# Helices on a greasy, charge-ringed face of a response regulator

The target is a response regulator transcription factor from Bacteroidota, one of a family of proteins that typically turn signals into changes in gene expression. The face considered here poses a mixed chemical problem. Oily side chains (M94, V130, L133, M208, L222, F223) lie among charged ones (K87, E95, K123, K212), so a binder has to cover grease without stranding charge. The binder is an 85-residue minibinder that meets this face with two of its helices, helix 1 and helix 3.

Everything below, structures and outcomes alike, is computed rather than measured: a model judges how convincing each interface looks, and nobody here has tested binding.

Target sequence: MIKVLIADKNFLSRVGLELLVGELKGFELVPTVCGDKHDLISQLQLSKPHLLIADFTSLGIEAEELKGIVKKFPKIKFLVITEMLSKNNLTKVMESGITSYLLKDCDKTEILEAVNSTIKGEKFICGKIVSFLTAVKEIKSTNSFIKSLGCDGMSVTDREIDIIRGIAEGLSNKLIADKLKLSTHTVNTHRKNIMSKLGVNNTAGVVMFAVKNQLLETNFSLFE

Starting binder sequence: SSAEFARIMRAVRRVIRAYLAYLTGEPFDGEDRSADDIIEAASRVVAEIDEALRENAGAEGEGAKRNEEYQDARDVLILILFLLS

Structure prediction before any mutation:
Amino acid sequence: MIKVLIADKNFLSRVGLELLVGELKGFELVPTVCGDKHDLISQLQLSKPHLLIADFTSLGIEAEELKGIVKKFPKIKFLVITEMLSKNNLTKVMESGITSYLLKDCDKTEILEAVNSTIKGEKFICGKIVSFLTAVKEIKSTNSFIKSLGCDGMSVTDREIDIIRGIAEGLSNKLIADKLKLSTHTVNTHRKNIMSKLGVNNTAGVVMFAVKNQLLETNFSLFE
Amino acid sequence: SSAEFARIMRAVRRVIRAYLAYLTGEPFDGEDRSADDIIEAASRVVAEIDEALRENAGAEGEGAKRNEEYQDARDVLILILFLLS
């Protein structure tokens, strides 16, 4: 059994995360509520969970403090989930040594994917954060993308290209589904197929692949 | 200085290109770069950016524009370091 501590002072967020993790086989929740940094540190010491899912902002913890907490518990996988933060705070969180970083507006599928990746030690970051940090703008023509992929070996469909565009724009699965008039289930199926075809294991990889192939226009000359 | 800015930005672009090649299993400059090689290069360039930002604190005009580009580059390098770590 994988022990999970959920540390979020907000009642609705905490209950929602508990419900989602409860759907996963082989996971068990630490039965506690953390109200501040002291509670978090005490519970990490006492229960020694394999995975922490935390909104550190709800606990009054500053982004600068995360590195010290992560270093104190090197065997624990950290999955951070917050509202969108400033770029400065985002990069501090990313420098702290956590494994995964999500936004609270992520849908169920993305949250469950992140949990499974995080417990394996695989980095996971919400595509909206990647797009924000890389200053992604509108995507160039679909025809340019198809040409950049080369011959039939990739077999990326027009529908999959539409999904890649939505991912690269930082849209949630729900917004992509609404835009393309698809169910979220269908969007999730397409995302998995895209990741397999591109040889990437997360949304961040999809965005960076699209940048490499000049399918995204960014404000940064850094990607030239 | 302007020369320093150009040199640092060339180093940033080289790190980004090396990471993108690594991501798809391609060699960079004829060599297969490891994640550790890229981490080391990215970390070194971030340190150079941090020093440049400290030295040019409070700059105006072109210096302020350069500081904005330094910060944008730093954000991308931190993202790369996160993904590779």

## The T91 edge and the M208 patch

The first variant changes one helix 3 residue, D75Q. Its predicted affinity is about the same as the starting design's, so the start stays the best design so far. D75 packs on the target's T91; Q75 reaches the target's K87 instead. Nearby, the binder's A73 and V76 both lose their contact with the target's L222. The gain and the losses may roughly cancel.

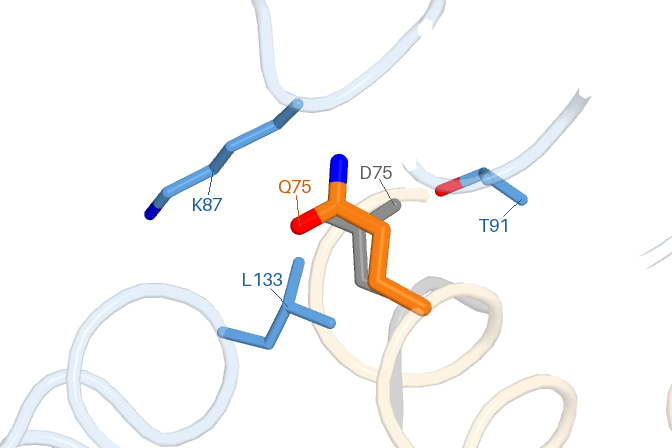
D75Q beside the target's K87, T91 and L133, with the old side chain in gray, the new one in orange and the target in blue. Here and below, any dashes link polar atoms that lie close in one sampled model; only those that persist from model to model count as bonds in the text.

The next variant makes two changes, L20F in helix 1 and D37Q in helix 2. It ranks better by the model and becomes the best design so far. L20 packs on the target's M208 and K212; F20 keeps both and adds F223. Residue 37 has no steady target contact before or after. The larger aromatic ring probably covers more of the oily surface, though the two changes were never separated.

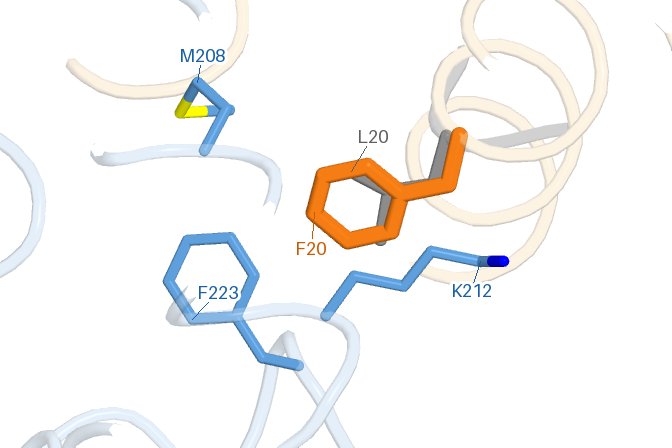
L20F beside the target's M208, K212 and F223.

## The E95 side and the pocket at M94 and V130

I78Q swaps an oily helix 3 side chain for a polar one of similar length. Computed binding goes down by a large margin, and the change is dropped. I78 packs on the target's T91 and E95. Q78 still touches both and even gains an H-bond to E95, while the binder's L79 loses its packing on the target's M94. A likely reading is that the new H-bond does not repay the cost of burying a polar group here.

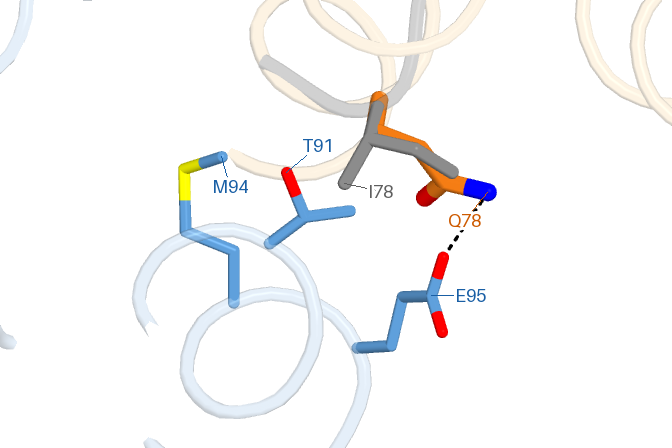
I78Q beside the target's T91, M94 and E95.

L79M, one residue along helix 3, is less likely to bind, by the model, and is not kept. L79 packs on the target's M94, V130 and M208. M79 holds all three and adds L133, so the contacts do not explain the drop. Methionine is more flexible than leucine, which may make it a poorer fit.

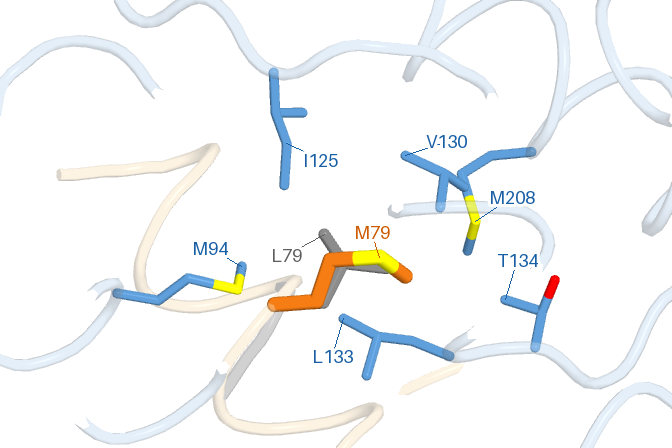
L79M beside the target's M94, I125, V130, L133, T134 and M208.

Two changes come together next: Y19R in helix 1 and A73F in helix 3. The pair is predicted to impair binding severely, and the best design so far is unchanged. Y19 packs on the target's M208 and A73 on its L222; neither replacement keeps a steady target contact. The whole binder settles differently, and R13, I16 and F20 each lose a contact with L222 or F223. A charge at 19 and a bulky ring at 73 could each disturb this packing, and the pair cannot say which matters more.

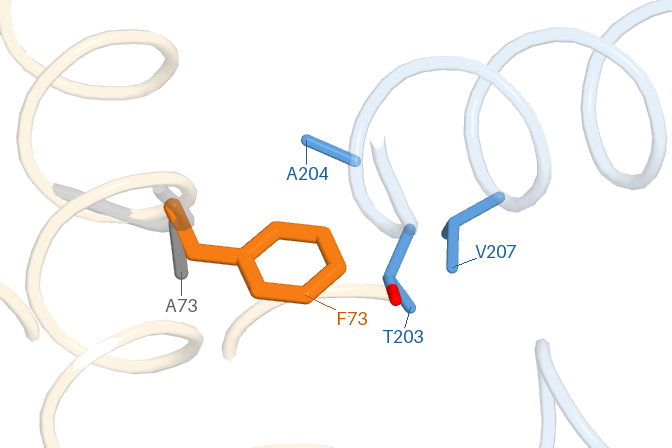
A73F beside the target's T203, A204 and V207, with the old binder laid onto the new pose.

## The K87 and N88 edge, and the F220 to F223 loop

D75Y returns to the helix 3 position tried first. This variant ranks better, and it becomes the best design so far. D75 packs on the target's T91 and L133. Y75 keeps both, spreads onto K87 and N88, and forms an H-bond to N88. Tyrosine plausibly suits this mixed edge because it offers a broad ring and a polar hydroxyl together.

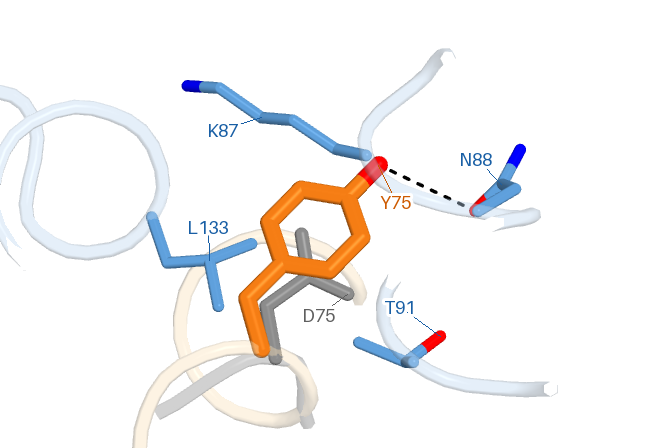
D75Y beside the target's K87, N88, T91 and L133.

V76T and L83R, both in helix 3, are tried together. Computed binding falls sharply, and neither change is carried forward. In the best design so far, V76 packs on the target's F220 and F223, and L83 on its A204. With the changes, the model no longer places the binder with confidence, so there are no new contacts to trust. Both swaps put polarity where an oily side chain sat, which may be the trouble, but their shares cannot be told apart.

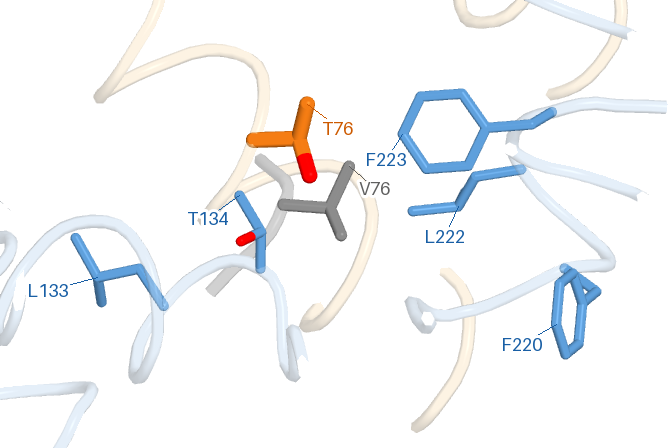
V76T beside the target's L133, T134, F220, L222 and F223.

## The M208 patch and the recess between M94 and K123

F20Y in helix 1 is paired with F82D in helix 3. The variant ranks far worse and is set aside. F20 packs on the target's M208, K212 and F223, while F82 fills a recess formed by the target's M94, I98, T99, K123 and I125. Again the predicted placement becomes too uncertain to read. An acid is a small, charged substitute for a ring among oily neighbors, so F82D is the likelier culprit, though this pair does not prove it.

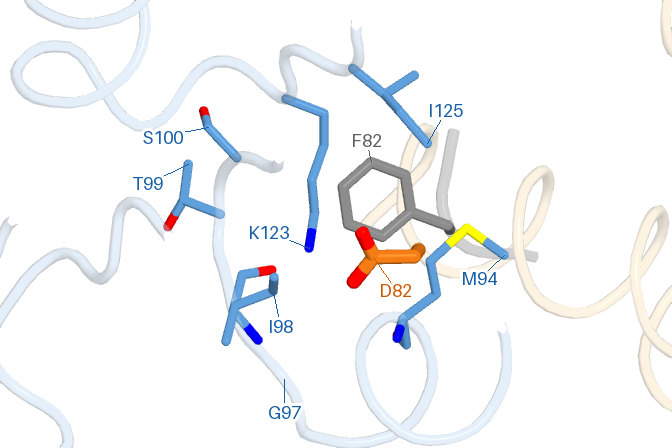
F82D beside the target's M94, G97, I98, T99, S100, K123 and I125, with the variant laid onto the earlier design's pose.

D72E and Y75F, both in helix 3, form the next variant. Its predicted affinity is lower, and the best design so far stands. E72 keeps the packing of D72 on the target's F220 and gains a salt bridge with K87. F75 keeps the ring contacts of Y75 with K87, N88, T91 and L133 but loses the H-bond to N88. Losing that hydroxyl may cost more than the new charge pair returns.

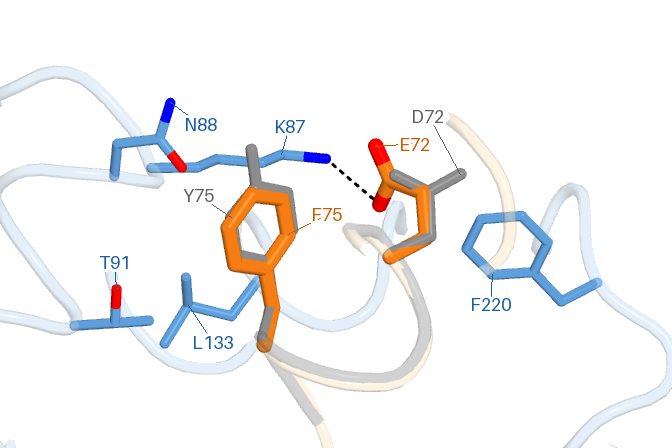
Y75F and D72E beside the target's K87, N88, T91, L133 and F220.

V76I and F82Y are both conservative changes in helix 3. Together they are predicted to impair binding, and they are not kept. I76 holds the same contacts as V76, with the target's F220 and F223. Y82 keeps most of F82's packing and gains an H-bond to the backbone of the target's T99, but it loses I98. A hydroxyl may sit poorly in this oily recess; a contribution from V76I cannot be excluded.

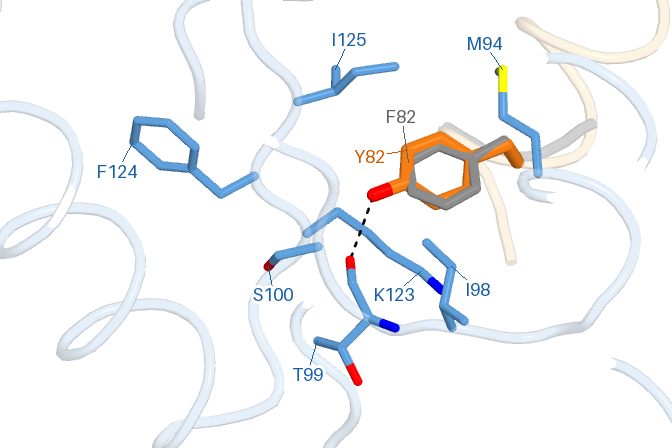
F82Y beside the target's M94, I98, T99, S100, K123, F124 and I125.

L79M reappears, now alongside F82A. The variant is much less likely to bind, by the model, and the best design so far holds its place. L79 packs on the target's M94, V130 and M208, and F82 reaches M94, I98, T99, K123 and I125. The altered binder has no placement firm enough to interpret. L79M alone gave a smaller drop, so removing the ring at 82 probably adds to the damage.

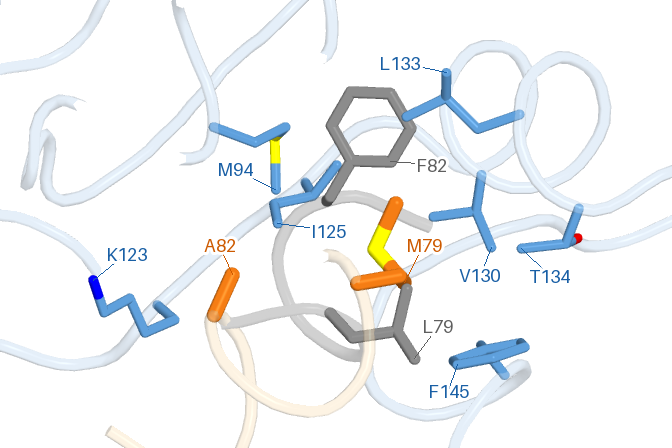
L79M and F82A beside the target's M94, K123, I125, V130, L133, T134 and F145.

## The N88 edge, the K123 end and the rim at L222

Y75P in helix 3 is combined with S85Q at the binder's C-terminal end. Computed binding goes down, and both changes are dropped. Y75 packs on the target's K87, N88, T91 and L133 and H-bonds to N88; P75 retains only T91 and L133. S85 has an H-bond to the target's K123, whereas Q85 makes only slight contact with it. Proline is small and tends to disrupt helices, a plausible liability here, but S85Q may share the blame.

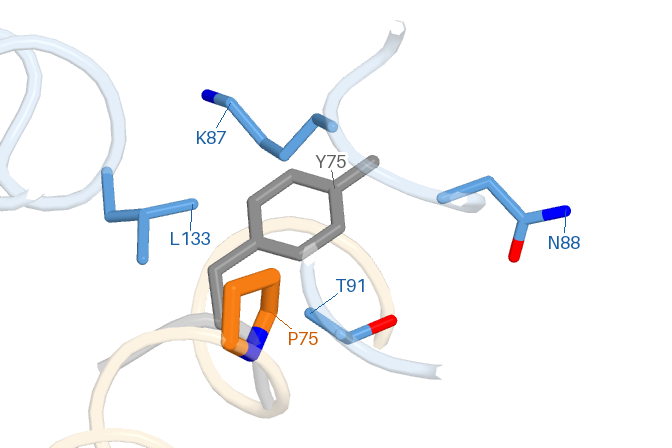
Y75P beside the target's K87, N88, T91 and L133.

V12A trims a helix 1 side chain. The model ranks it about level with the best design so far, which is retained. V12 only grazes the target's L222, and A12 does the same. With so little contact at stake, a small effect is unsurprising.

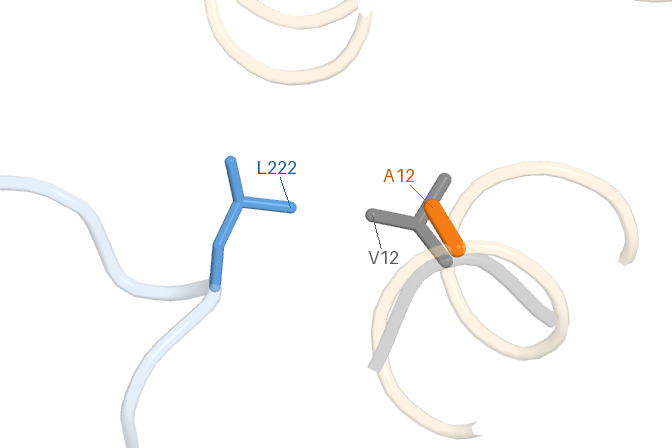
V12A beside the target's L222.

## The V130 pocket, the N88 edge and the outer side of helix 1

L79T puts a shorter, more polar side chain at a position already tested with methionine. It ranks worse and is not carried forward. L79 packs on the target's M94, V130 and M208; T79 keeps the first two and loses M208. The smaller, less oily side chain probably fills this pocket less well.

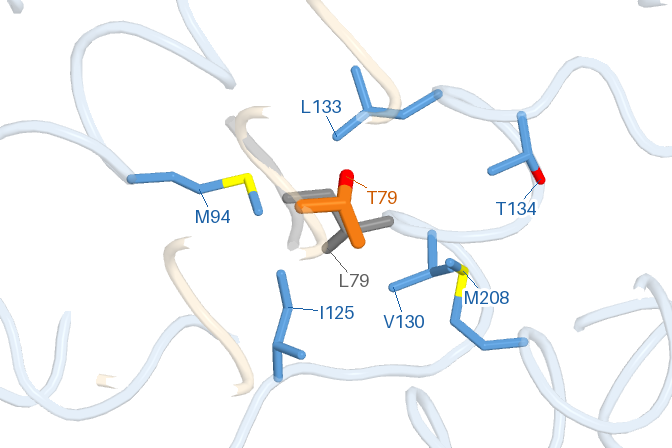
L79T beside the target's M94, I125, V130, L133, T134 and M208.

V12A returns together with Y75F. This variant is predicted to bind far more weakly, so the best design so far remains. A12 still only brushes the target's L222, as V12 does. F75 keeps K87, T91 and L133 but loses both its packing on N88 and the H-bond there. Two contacts appear elsewhere, from the binder's M9 to L222 and from L79 to I125, without rescuing the result. Since V12A alone made little difference, most of the loss probably traces to the missing tyrosine hydroxyl.

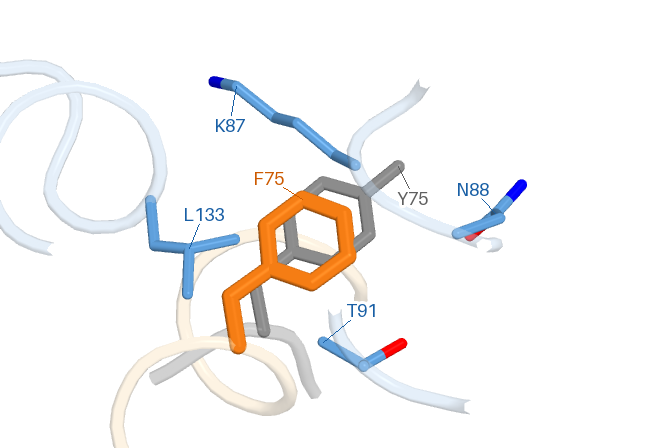
Y75F beside the target's K87, N88, T91 and L133.

R17Y in helix 1 is joined by R74D in helix 3. Computed binding drops heavily, and neither change is kept. R17 has no steady target contact, while Y17 packs on the target's L216. R74 forms a salt bridge with the target's E95, and D74 loses it. R13 gains F223, but I16 loses L222, F20 loses F223 and D72 loses F220. Placing an acid near E95 swaps attraction for likely repulsion, though R17Y may also have disturbed helix 1.

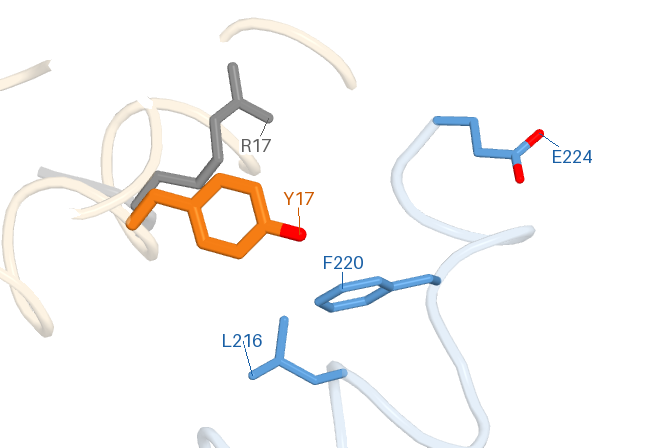
R17Y beside the target's L216, F220 and E224.

## M208, T91 and E95 revisited

F20L, which restores the original helix 1 residue, is paired with Y75P. The variant's predicted affinity is lower, and the best design so far is unchanged. L20 keeps the target's M208 and K212 but gives up F223, while P75 retains only T91. New H-bonds from R17 to the backbone of E224 and from T24 to K212 do not offset this, nor does L79's new contact with I125; V76 also loses F223 and L79 loses M208. Both swaps remove an aromatic ring, a likely common cause, but their shares stay unknown.

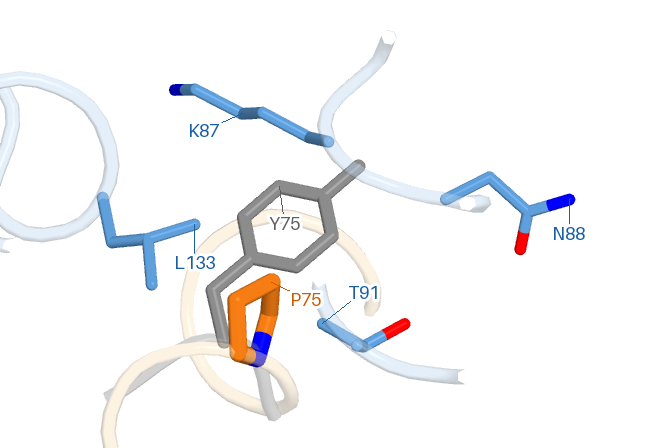
Y75P beside the target's K87, N88, T91 and L133.

I78F tests a larger oily side chain in helix 3. It is predicted to impair binding and is not kept. F78 still packs on the target's T91 and E95, as I78 does, and L79 gains I125. However, the binder's R74 loses its salt bridge with E95. The bulkier ring may crowd that charge pair.

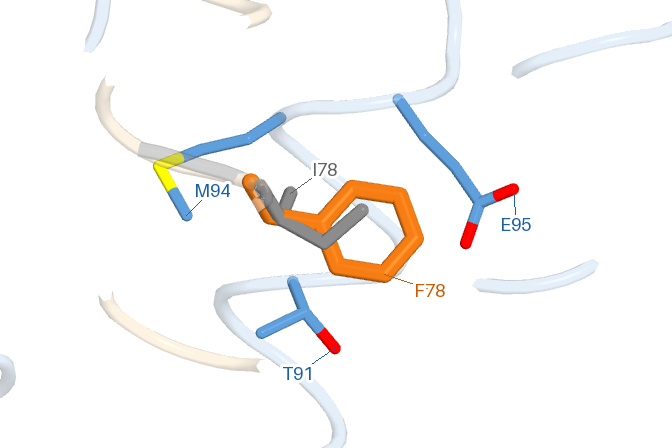
I78F beside the target's T91, M94 and E95.

## The best design and its interface

The overall best is the starting design with L20F, D37Q and D75Y. By the model, it ranks far better than the start.

Final binder sequence: SSAEFARIMRAVRRVIRAYFAYLTGEPFDGEDRSADQIIEAASRVVAEIDEALRENAGAEGEGAKRNEEYQDARYVLILILFLLS

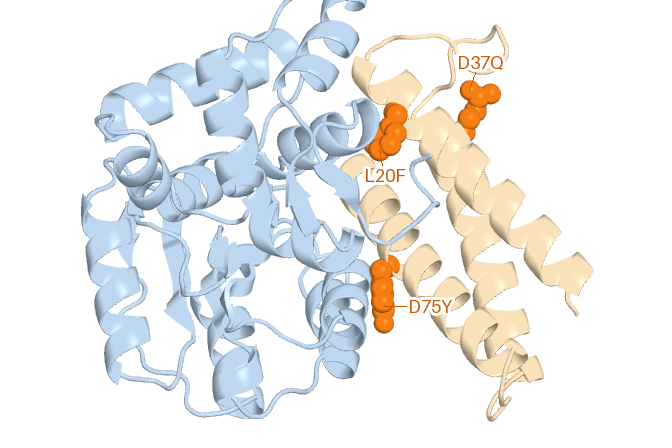
The whole final complex, with the target in pale blue, the binder in pale orange, and the side chains that differ from the start as orange spheres.

## What this target wants from a binder

The predictions favor an oily helix 3 core with well-placed polar groups at its edges. At 78, beside T91 and E95, isoleucine is preferred: a polar glutamine fares far worse and a bulky phenylalanine worse, each tested alone. At 79, against M94, V130 and M208, leucine outperforms both methionine and threonine, also tested alone.

Position 75 favors tyrosine, whose ring covers K87, N88, T91 and L133 while its hydroxyl engages N88. Glutamine does no better than the original aspartate. Phenylalanine and proline appear only in losing pairs, but the phenylalanine case is stronger because one partner, V12A, is nearly neutral alone.

Other lessons are more tentative. Phenylalanine at 82 seems to suit the recess between M94 and K123, since every pair that replaces it does worse. Phenylalanine at 20 looks useful against M208, K212 and F223. It also seems prudent to keep R74 opposite E95, and to avoid new charge at 19 or 83 and extra bulk at 73, though none of these was tested alone.

Above all, a new contact is not a gain in itself: Q78 adds an H-bond and M79 an oily neighbor, yet both are predicted to weaken binding.